The target is a UPF0033 domain-containing protein from a Gammaproteobacteria bacterium. Its binding site is largely helical, with neighbouring loops and a short stretch of strand.

Target sequence: MVNKYLNATNLVCPLPLLKTKLSLSGLKSGEILEVTATDPTSWDDFASYAKISGNKLLNAVKLEDIFVYTIEKK

The binder is an antibody Fv, with its heavy (HC) and light (LC) chains each numbered sequentially: VH: QVQLQESGPGLVKPSETLSLTCTVSGGSMKPALDSWVRQPPGKGLEWIGYITRTEVTSYNPSLKSRLTISVDMSKSQFSLTLSSATAADTAVYYCARKALGPDGELRNYWGQGTLVTVSS VL: DIVMTQSPLSLPVTPGEPASISCRSSQSLLDNDGDSLLAWYLQKPGQSPQLLIYLASIRASGVPDRFSGSGSGTDFTLKISRVEAEDVGVYYCMQYVASERTFGQGTRLEIK

Predicted complex (target, then binder):
């Protein structure tokens, strides 16, 4: 169940990830954030951030020019 | 410590190509947005353009037809070329990096700036 | 192009007193998530610009809390609660909602 949605479309690095970090700070442990982005740089950036921060990247999907990330707050 | 340093000729003849390189040292920060900004003597800041590590670019419309920004990640460098230089291109040129560190904090680094004079 | 208009262009201030700088945009700076993509920079004499505020109101790392940003959409304000001598310089707002970024013309803050 998604607890919060973040529309980060039409933003370039590092804004999709910056806004993701800010959105996660308002969530409780175990809550789910879904992020939509268009910057292809986000693909590797989100994977790296999840590893370093301890938030879990549950899913990452590329649909043509749209990226959707599902992240669980640690 | 992350540092940015502009390099290139300080004097460019009219109609020739202005070319600058920014070298980033002191660490690798990803993700990052790399930008060029200029400032004519005694005047305000003018945004030139940016590039990402996946080569997504955006250019100032007034410069776009003459402007190329490129990145070389193996050398930790990004570059600016501006063809058909005129006296109006005389300015201090800054490179800048906006990056998100591992702690999730935004970092914004600027070079010291380099004066480029376009003159005969 | 999104035009950024600052006022005043020159701001003499007595040390210890507050200062306020206005920035207005020709178009909304709201992104698709409702955040205002506006930054404030300070260029101290002889130095490179430095980031003070991003997302209209968030202080960059290391920026003293006497600096605050407010506003949304098209009308923004930078406030300094108590001006110190080290705050002298030119303040620029910049929008980054459009891929092409644009700066305001700058506000010169001076000690009188």
């Amino acid at each position: 169940m998604v607890n919060k949605y973040l529309n980060a479309t039409n933003l370039v690095c590092p804004l999709p990830l910056l806004k993701t970090k800010l959105s996660l700070s308002g969530l409780k442990s175990g809550e789910i954030l879904e992020v939509t982005a268009t910057d292809p740089t986000s693909w590797d950036d989100f994977a790296s951030y999840a590893k370093i921060s301890g938030n879990k990247l549950l899913n990452a999907v590329k649909l043509e020019d749209i990226f959707v990330y599902t992240i669980e707050k640690k | 410590q992350v540092q940015l340093q502009e390099s290139g000729p300080g004097l460019v003849k009219p109609s020739e190509t202005l070319s600058l390189t920014c070298t980033v040292s002191g660490g690798s920060m990803k993700p990052a947005l790399d930008s060029w900004v200029r400032q004519p003597p005694g005047k305000g800041l003018e945004w030139i353009g940016y590039i990402t590590r996946t080569e997504v670019t955006s250019y100032n419309p007034s410069l776009k037809s003459r402007l190329t920004i490129s990145v070389d990640m193996s050398k930790s460098q990004f570059s600016l070329t501006l063809s058909s230089a005129t006296a109006a291109d005389t300015a201090v040129y800054y490179c800048a990096r906006k990056a998100l560190g591992p702690d999730g904090e935004l970092r914004n680094y600027w070079g010291q700036g380099t004066l480029v004079t376009v003159s005969s | 192009d999104i035009v950024m208009t600052q006022s005043p262009l020159s701001l003499p201030v007595t040390p210890g007193e507050p200062a306020s700088i206005s920035c207005r945009s020709s178009q909304s700076l709201l992104d698709n998530d409702g955040d205002s993509l506006l930054a404030w920079y300070l260029q101290k004499p002889g130095q490179s610009p430095q980031l003070l505020i991003y997302l209209a109101s968030i202080r960059a790392s290391g920026v003293p809390d006497r600096f605050s940003g407010s506003g949304s959409g098209t009308d923004f304000t930078l406030k300094i609660s108590r001006v110190e001598a080290e705050d002298v310089g030119v303040y620029y707002c910049m929008q980054y909602v459009a891929s092409e970024r644009t700066f305001g013309q700058g506000t010169r803050l001076e000690i009188k």

One side of the site offers target Val12, Pro14, Leu15, Leu17 and Leu18 beside the charged Lys19; the other runs from Pro40 to Ile52. Binder residues always carry HC or LC. All structures and outcomes here are computed, and none has been checked by experiment. Each round alters the template, the best design so far.

Round 1, LC D31R + LC Y96F, is predicted to be severely damaging. LC Asp31 originally forms a salt bridge with target Lys19, while LC Tyr96 rests on Leu15. The variant docks differently, putting the arginine against Pro40 and near the like-charged Lys62, and the phenylalanine against Glu64. Reversing the charge beside Lys19 is a plausible cause, though it is not tested alone.

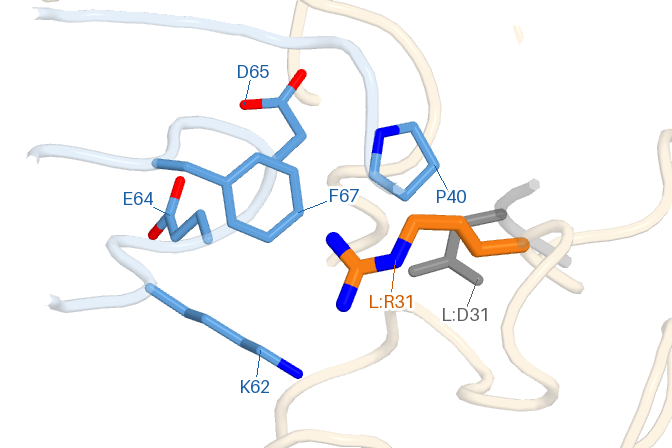
LC D31R near target Pro40, Lys62 and Glu64, with the old binder laid onto the new pose (old side chain gray, new orange, target residues blue). Throughout, dashed lines are the polar contacts of just the one model drawn; some don't hold up in repeat predictions, and the text doesn't count them.

In round 2, LC D31Y + LC D33T is also predicted to do great damage. Both aspartates pair with target Lys19 in the template, and LC Asp33 also touches Leu6. Neutral replacements cannot make those salt bridges, which may be why the variant has no reliable placement.

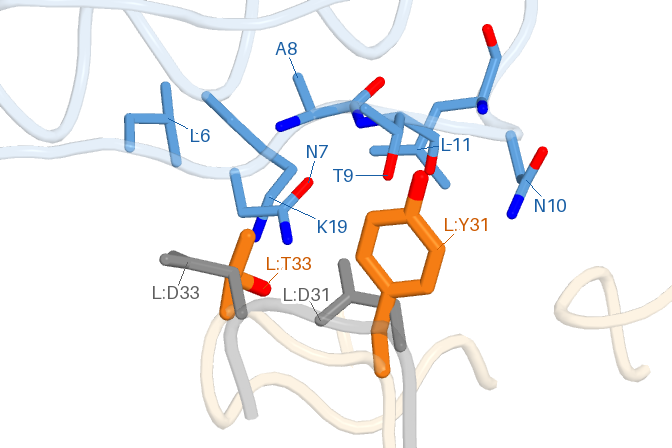
LC D31Y + LC D33T laid onto the template's pose, near target Leu6, Asn7 and Lys19.

Round 3 brings HC T54I + HC L100F, predicted to be highly damaging. The isoleucine contacts target Pro40 and Thr41 but lacks the threonine's hydrogen bond to Thr41. The phenylalanine lies on Pro14 and Leu17, whereas the leucine covers Leu17 and Leu18. The binder shifts, and HC Leu33 and HC Tyr50 both lose target Val12, suggesting that the added bulk fits poorly.

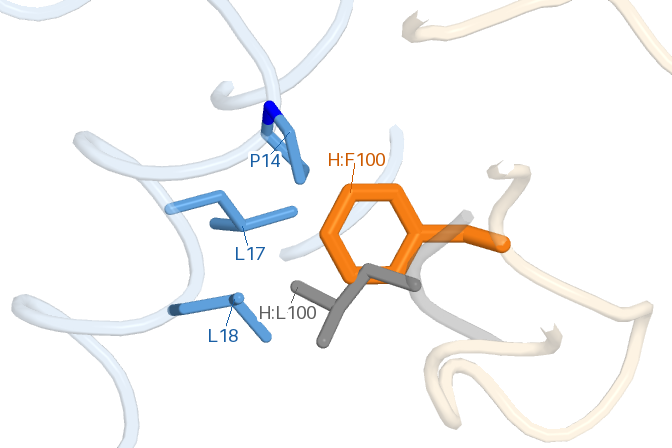
HC L100F beside target Pro14, Leu17 and Leu18.

For HC G104Q + LC N32L in round 4, the prediction is severe damage. HC Gly104 only grazes target Leu18 and Lys21, while LC Asn32 touches Asn7 and hydrogen-bonds to Thr9. Glutamine may crowd a spot suited to glycine, and leucine cannot keep the hydrogen bond, but no trustworthy complex emerges to show which matters.

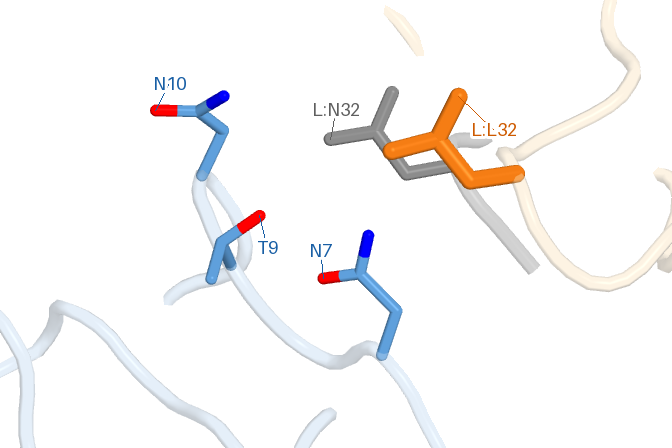
LC N32L with target Asn7, Thr9 and Asn10.

Round 5, HC Y50A + LC L37F, is predicted to be very damaging. Alanine removes the ring that sits against target Val12, and phenylalanine enlarges a side chain that just reaches Leu11 and Leu15. The docking becomes uncertain, perhaps through a gap at one place or crowding at the other.

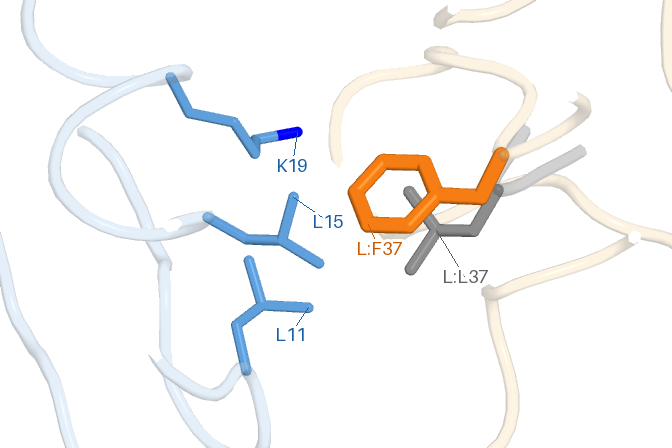
LC L37F near target Leu11, Leu15 and Lys19.

HC R53K + LC D33N, in round 6, is predicted to be damaging. Lysine preserves the arginine's salt bridge to target Asp45 and adds contact with Thr41. Asparagine stays on Leu6 but gives up the bridge to Lys19. Because asparagine and aspartate are nearly the same shape, the lost charge is the likelier explanation.

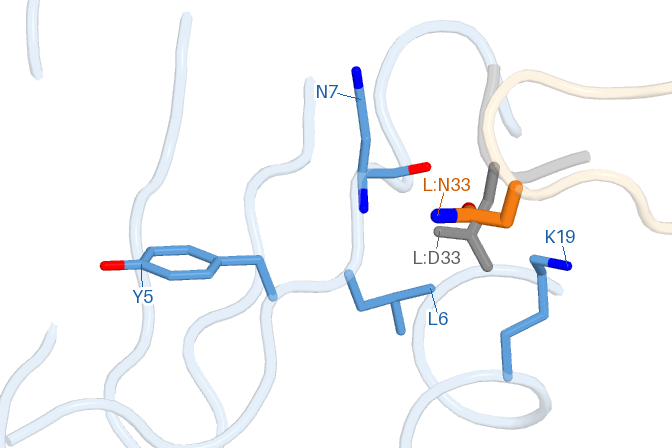
LC D33N beside target Leu6 and Lys19.

Round 7 tries HC T52W + HC L106Y, and the predicted damage is large. HC Thr52 hydrogen-bonds to target Thr41, and HC Leu106 brushes Pro14. With two bulky rings in their place, the binder finds no dependable pose; the lost hydroxyl and a lack of room could both contribute.

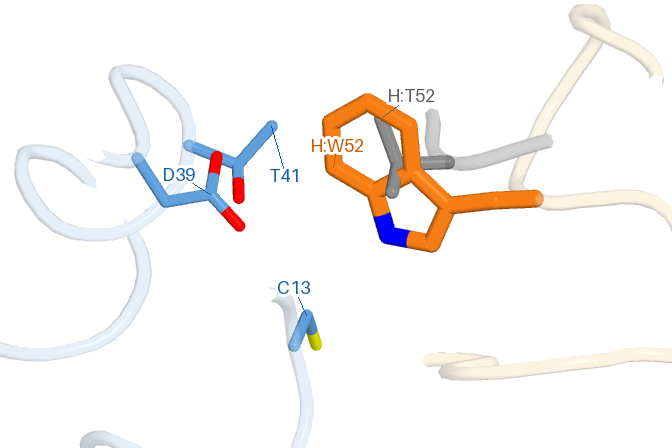
HC T52W with target Cys13, Asp39 and Thr41.

Round 8 tries HC P31F + HC R53Y, which is predicted to be advantageous. Where proline touches target Leu17 and Asp45, phenylalanine also reaches Ser48, Tyr49 and Ile52, apparently covering a partly hydrophobic surface that proline leaves open. Tyrosine trades the arginine's salt bridge to Asp45 for a hydrogen bond and lies along Thr41, Asp44 and Asp45. Elsewhere, HC Lys30 gains a hydrogen bond to target Ser48 and the HC Gly104 backbone gains one to target Lys21, although HC Lys98 slips off target Pro14. Both changes enter the template.

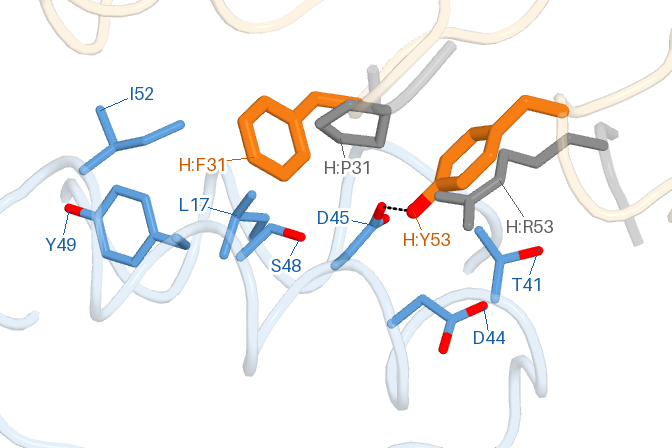
HC P31F + HC R53Y among target Leu17, Thr41, Asp45, Tyr49 and Ile52.

In round 9, HC A99L + LC L55G is predicted to be strongly damaging. HC Ala99 makes only glancing contact with target Pro14, as LC Leu55 does with Leu18 and Leu22. The variant cannot be placed with confidence, and such slight contacts do not explain why.

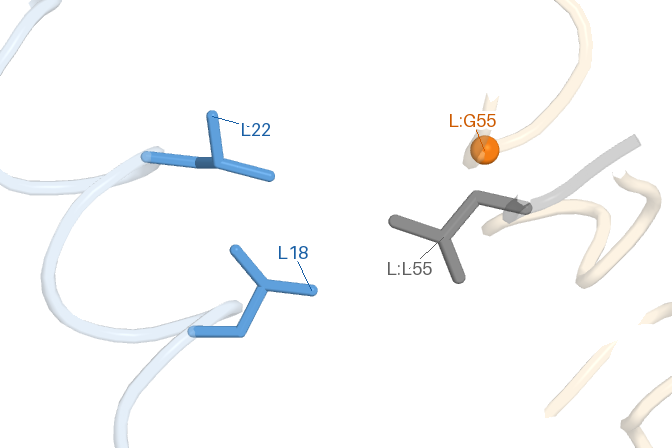
LC L55G near target Leu18 and Leu22.

An advantage is predicted for HC Y53H + HC K98L in round 10. Histidine keeps the hydrogen bond to target Asp45 and the contacts with Thr41 and Asp44. Leucine settles against Pro14, which the lysine hardly reaches, and a nonpolar side chain probably suits that ring better. HC Lys30 adds a hydrogen bond to the backbone of target Asp44, and the HC Phe31 backbone adds one to target Asp45. The two changes share the credit and join the template.

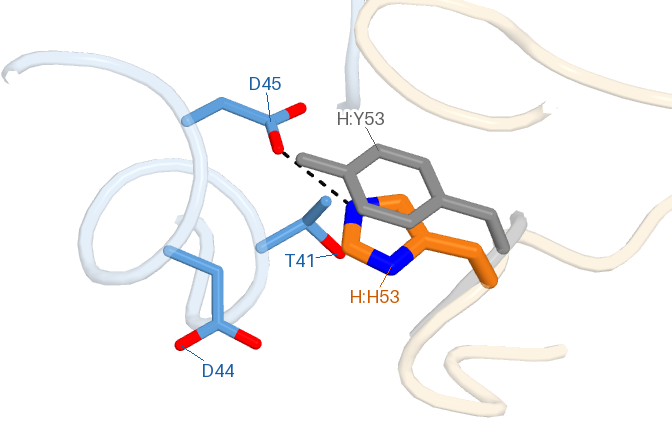
HC Y53H with target Thr41, Asp44 and Asp45.

Round 11, HC F31W + LC N32L, is predicted to be tolerated, with no real gain, so the template stands. Tryptophan covers the same target residues as phenylalanine and hydrogen-bonds to Ser48, but the backbone bond to Asp45 goes, as do the contacts of HC Lys30. LC Leu32 keeps target Asn7 and loses the bond to Thr9. That this leucine is accepted here points to HC G104Q as the main problem in round 4.

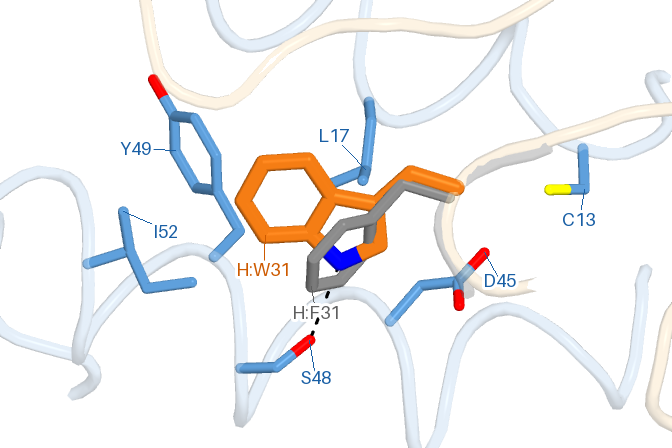
HC F31W among target Leu17, Ser48, Tyr49 and Ile52.

With LC D31F + LC D33G, round 12 is predicted to be damaging. Phenylalanine spreads over target Asn7, Ala8, Thr9, Leu11 and Lys19, while glycine makes no lasting contact. Two salt bridges to Lys19 disappear, along with the hydrogen bond from LC Asn32 to target Thr9. Broader packing seems unable to repay these losses.

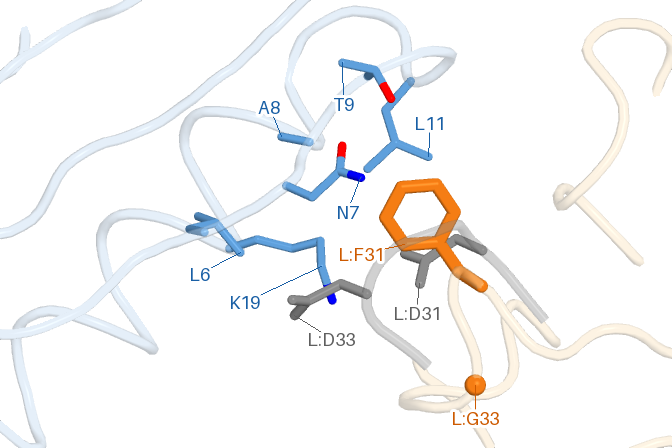
LC D31F + LC D33G near target Leu6, Thr9, Leu11 and Lys19.

Round 13 makes HC F31L + HC Y50R, predicted to be severely damaging. Leucine retains target Leu17 and Asp45 but falls short of Ser48, Tyr49 and Ile52, and HC Lys30 loses its hold on that helix. Arginine still touches Val12, though it puts a charge against a nonpolar residue. Gains elsewhere, including a salt bridge from HC Glu105 to target Lys21, do not compensate.

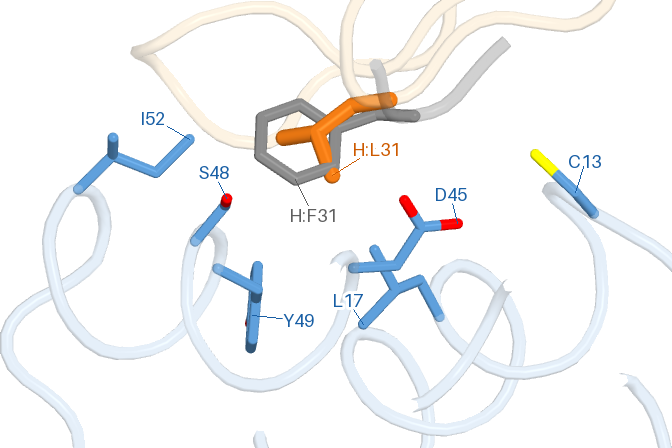
HC F31L with target Leu17, Asp45, Tyr49 and Ile52.

HC L100F + HC L106R follows in round 14, with heavy damage predicted. HC Leu100 contacts target Leu17, Leu18 and Tyr49, whereas phenylalanine keeps only Leu18. The arginine, like the leucine it replaces, scarcely meets the target. Together with round 3, this suggests that HC position 100 suits leucine better than a ring, although neither round isolates the change.

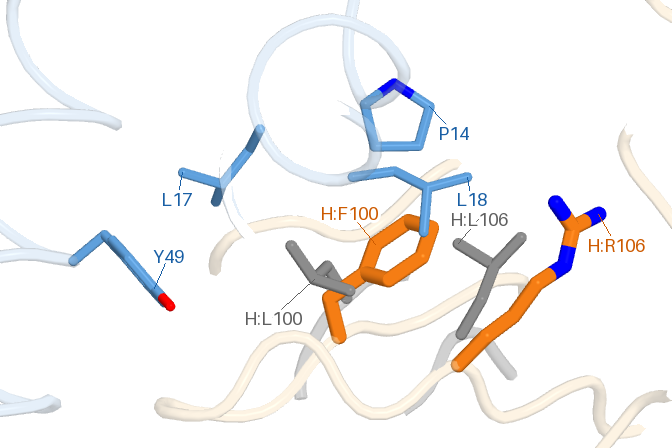
HC L100F + HC L106R beside target Pro14, Leu17, Leu18 and Tyr49.

In round 15, HC F31L + HC L106V is predicted to be damaging. Valine makes firmer contact with target Leu18, but HC Leu31 again misses target Ser48, Tyr49 and Ile52, and HC Lys30 again lets go. The repeated pattern implicates the missing ring, and the milder result hints that HC Y50R adds its own cost in round 13.

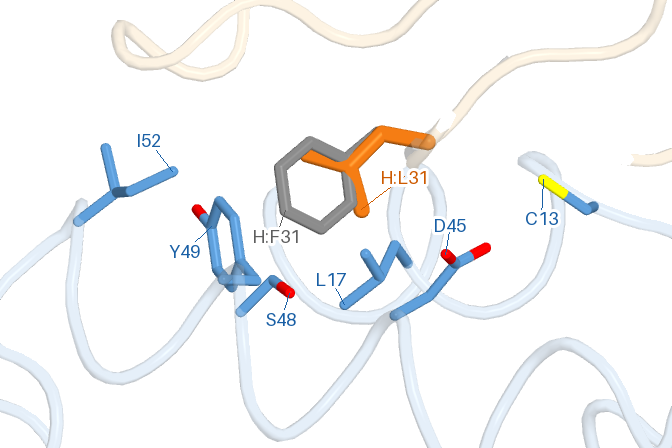
HC F31L near target Leu17, Ser48, Tyr49 and Ile52.

The best design overall is the template from round 10, carrying HC P31F + HC R53H + HC K98L, and it is predicted to be far better than the start.

Final sequence: VH: QVQLQESGPGLVKPSETLSLTCTVSGGSMKFALDSWVRQPPGKGLEWIGYITHTEVTSYNPSLKSRLTISVDMSKSQFSLTLSSATAADTAVYYCARLALGPDGELRNYWGQGTLVTVSS VL: DIVMTQSPLSLPVTPGEPASISCRSSQSLLDNDGDSLLAWYLQKPGQSPQLLIYLASIRASGVPDRFSGSGSGTDFTLKISRVEAEDVGVYYCMQYVASERTFGQGTRLEIK

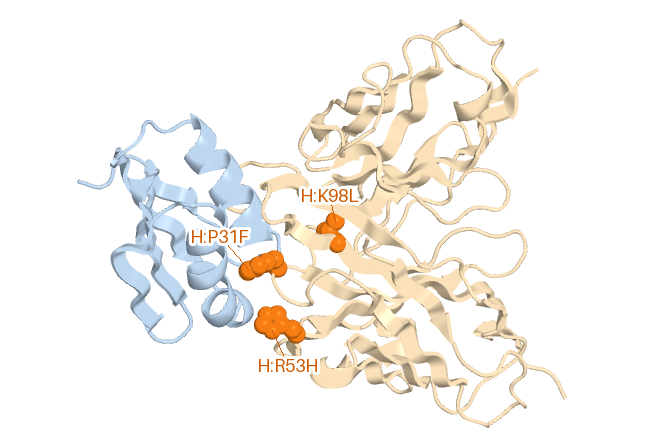
The final complex, with the target pale blue, the binder pale orange and the side chains that differ from the start as orange spheres.

For this target, the predictions favor a large aromatic residue, phenylalanine or tryptophan, at HC position 31, spanning target Leu17 and the helix from Asp45 to Ile52. They favor a hydrogen-bonding ring at HC 53 facing Asp45, threonines at HC 52 and HC 54 for Thr41, and tyrosine at HC 50 over Val12. Leucines at HC 98 and HC 100 suit the nonpolar patch of Pro14, Leu17 and Leu18, while aspartates at LC 31, LC 33 and LC 35 surround Lys19. Since the changes come in pairs, these assignments remain inferences. The predictions argue against neutralizing or reversing that acidic cluster, shrinking the ring at HC 31 to leucine, removing the one at HC 50, and adding bulk at HC 52, HC 100 or HC 104.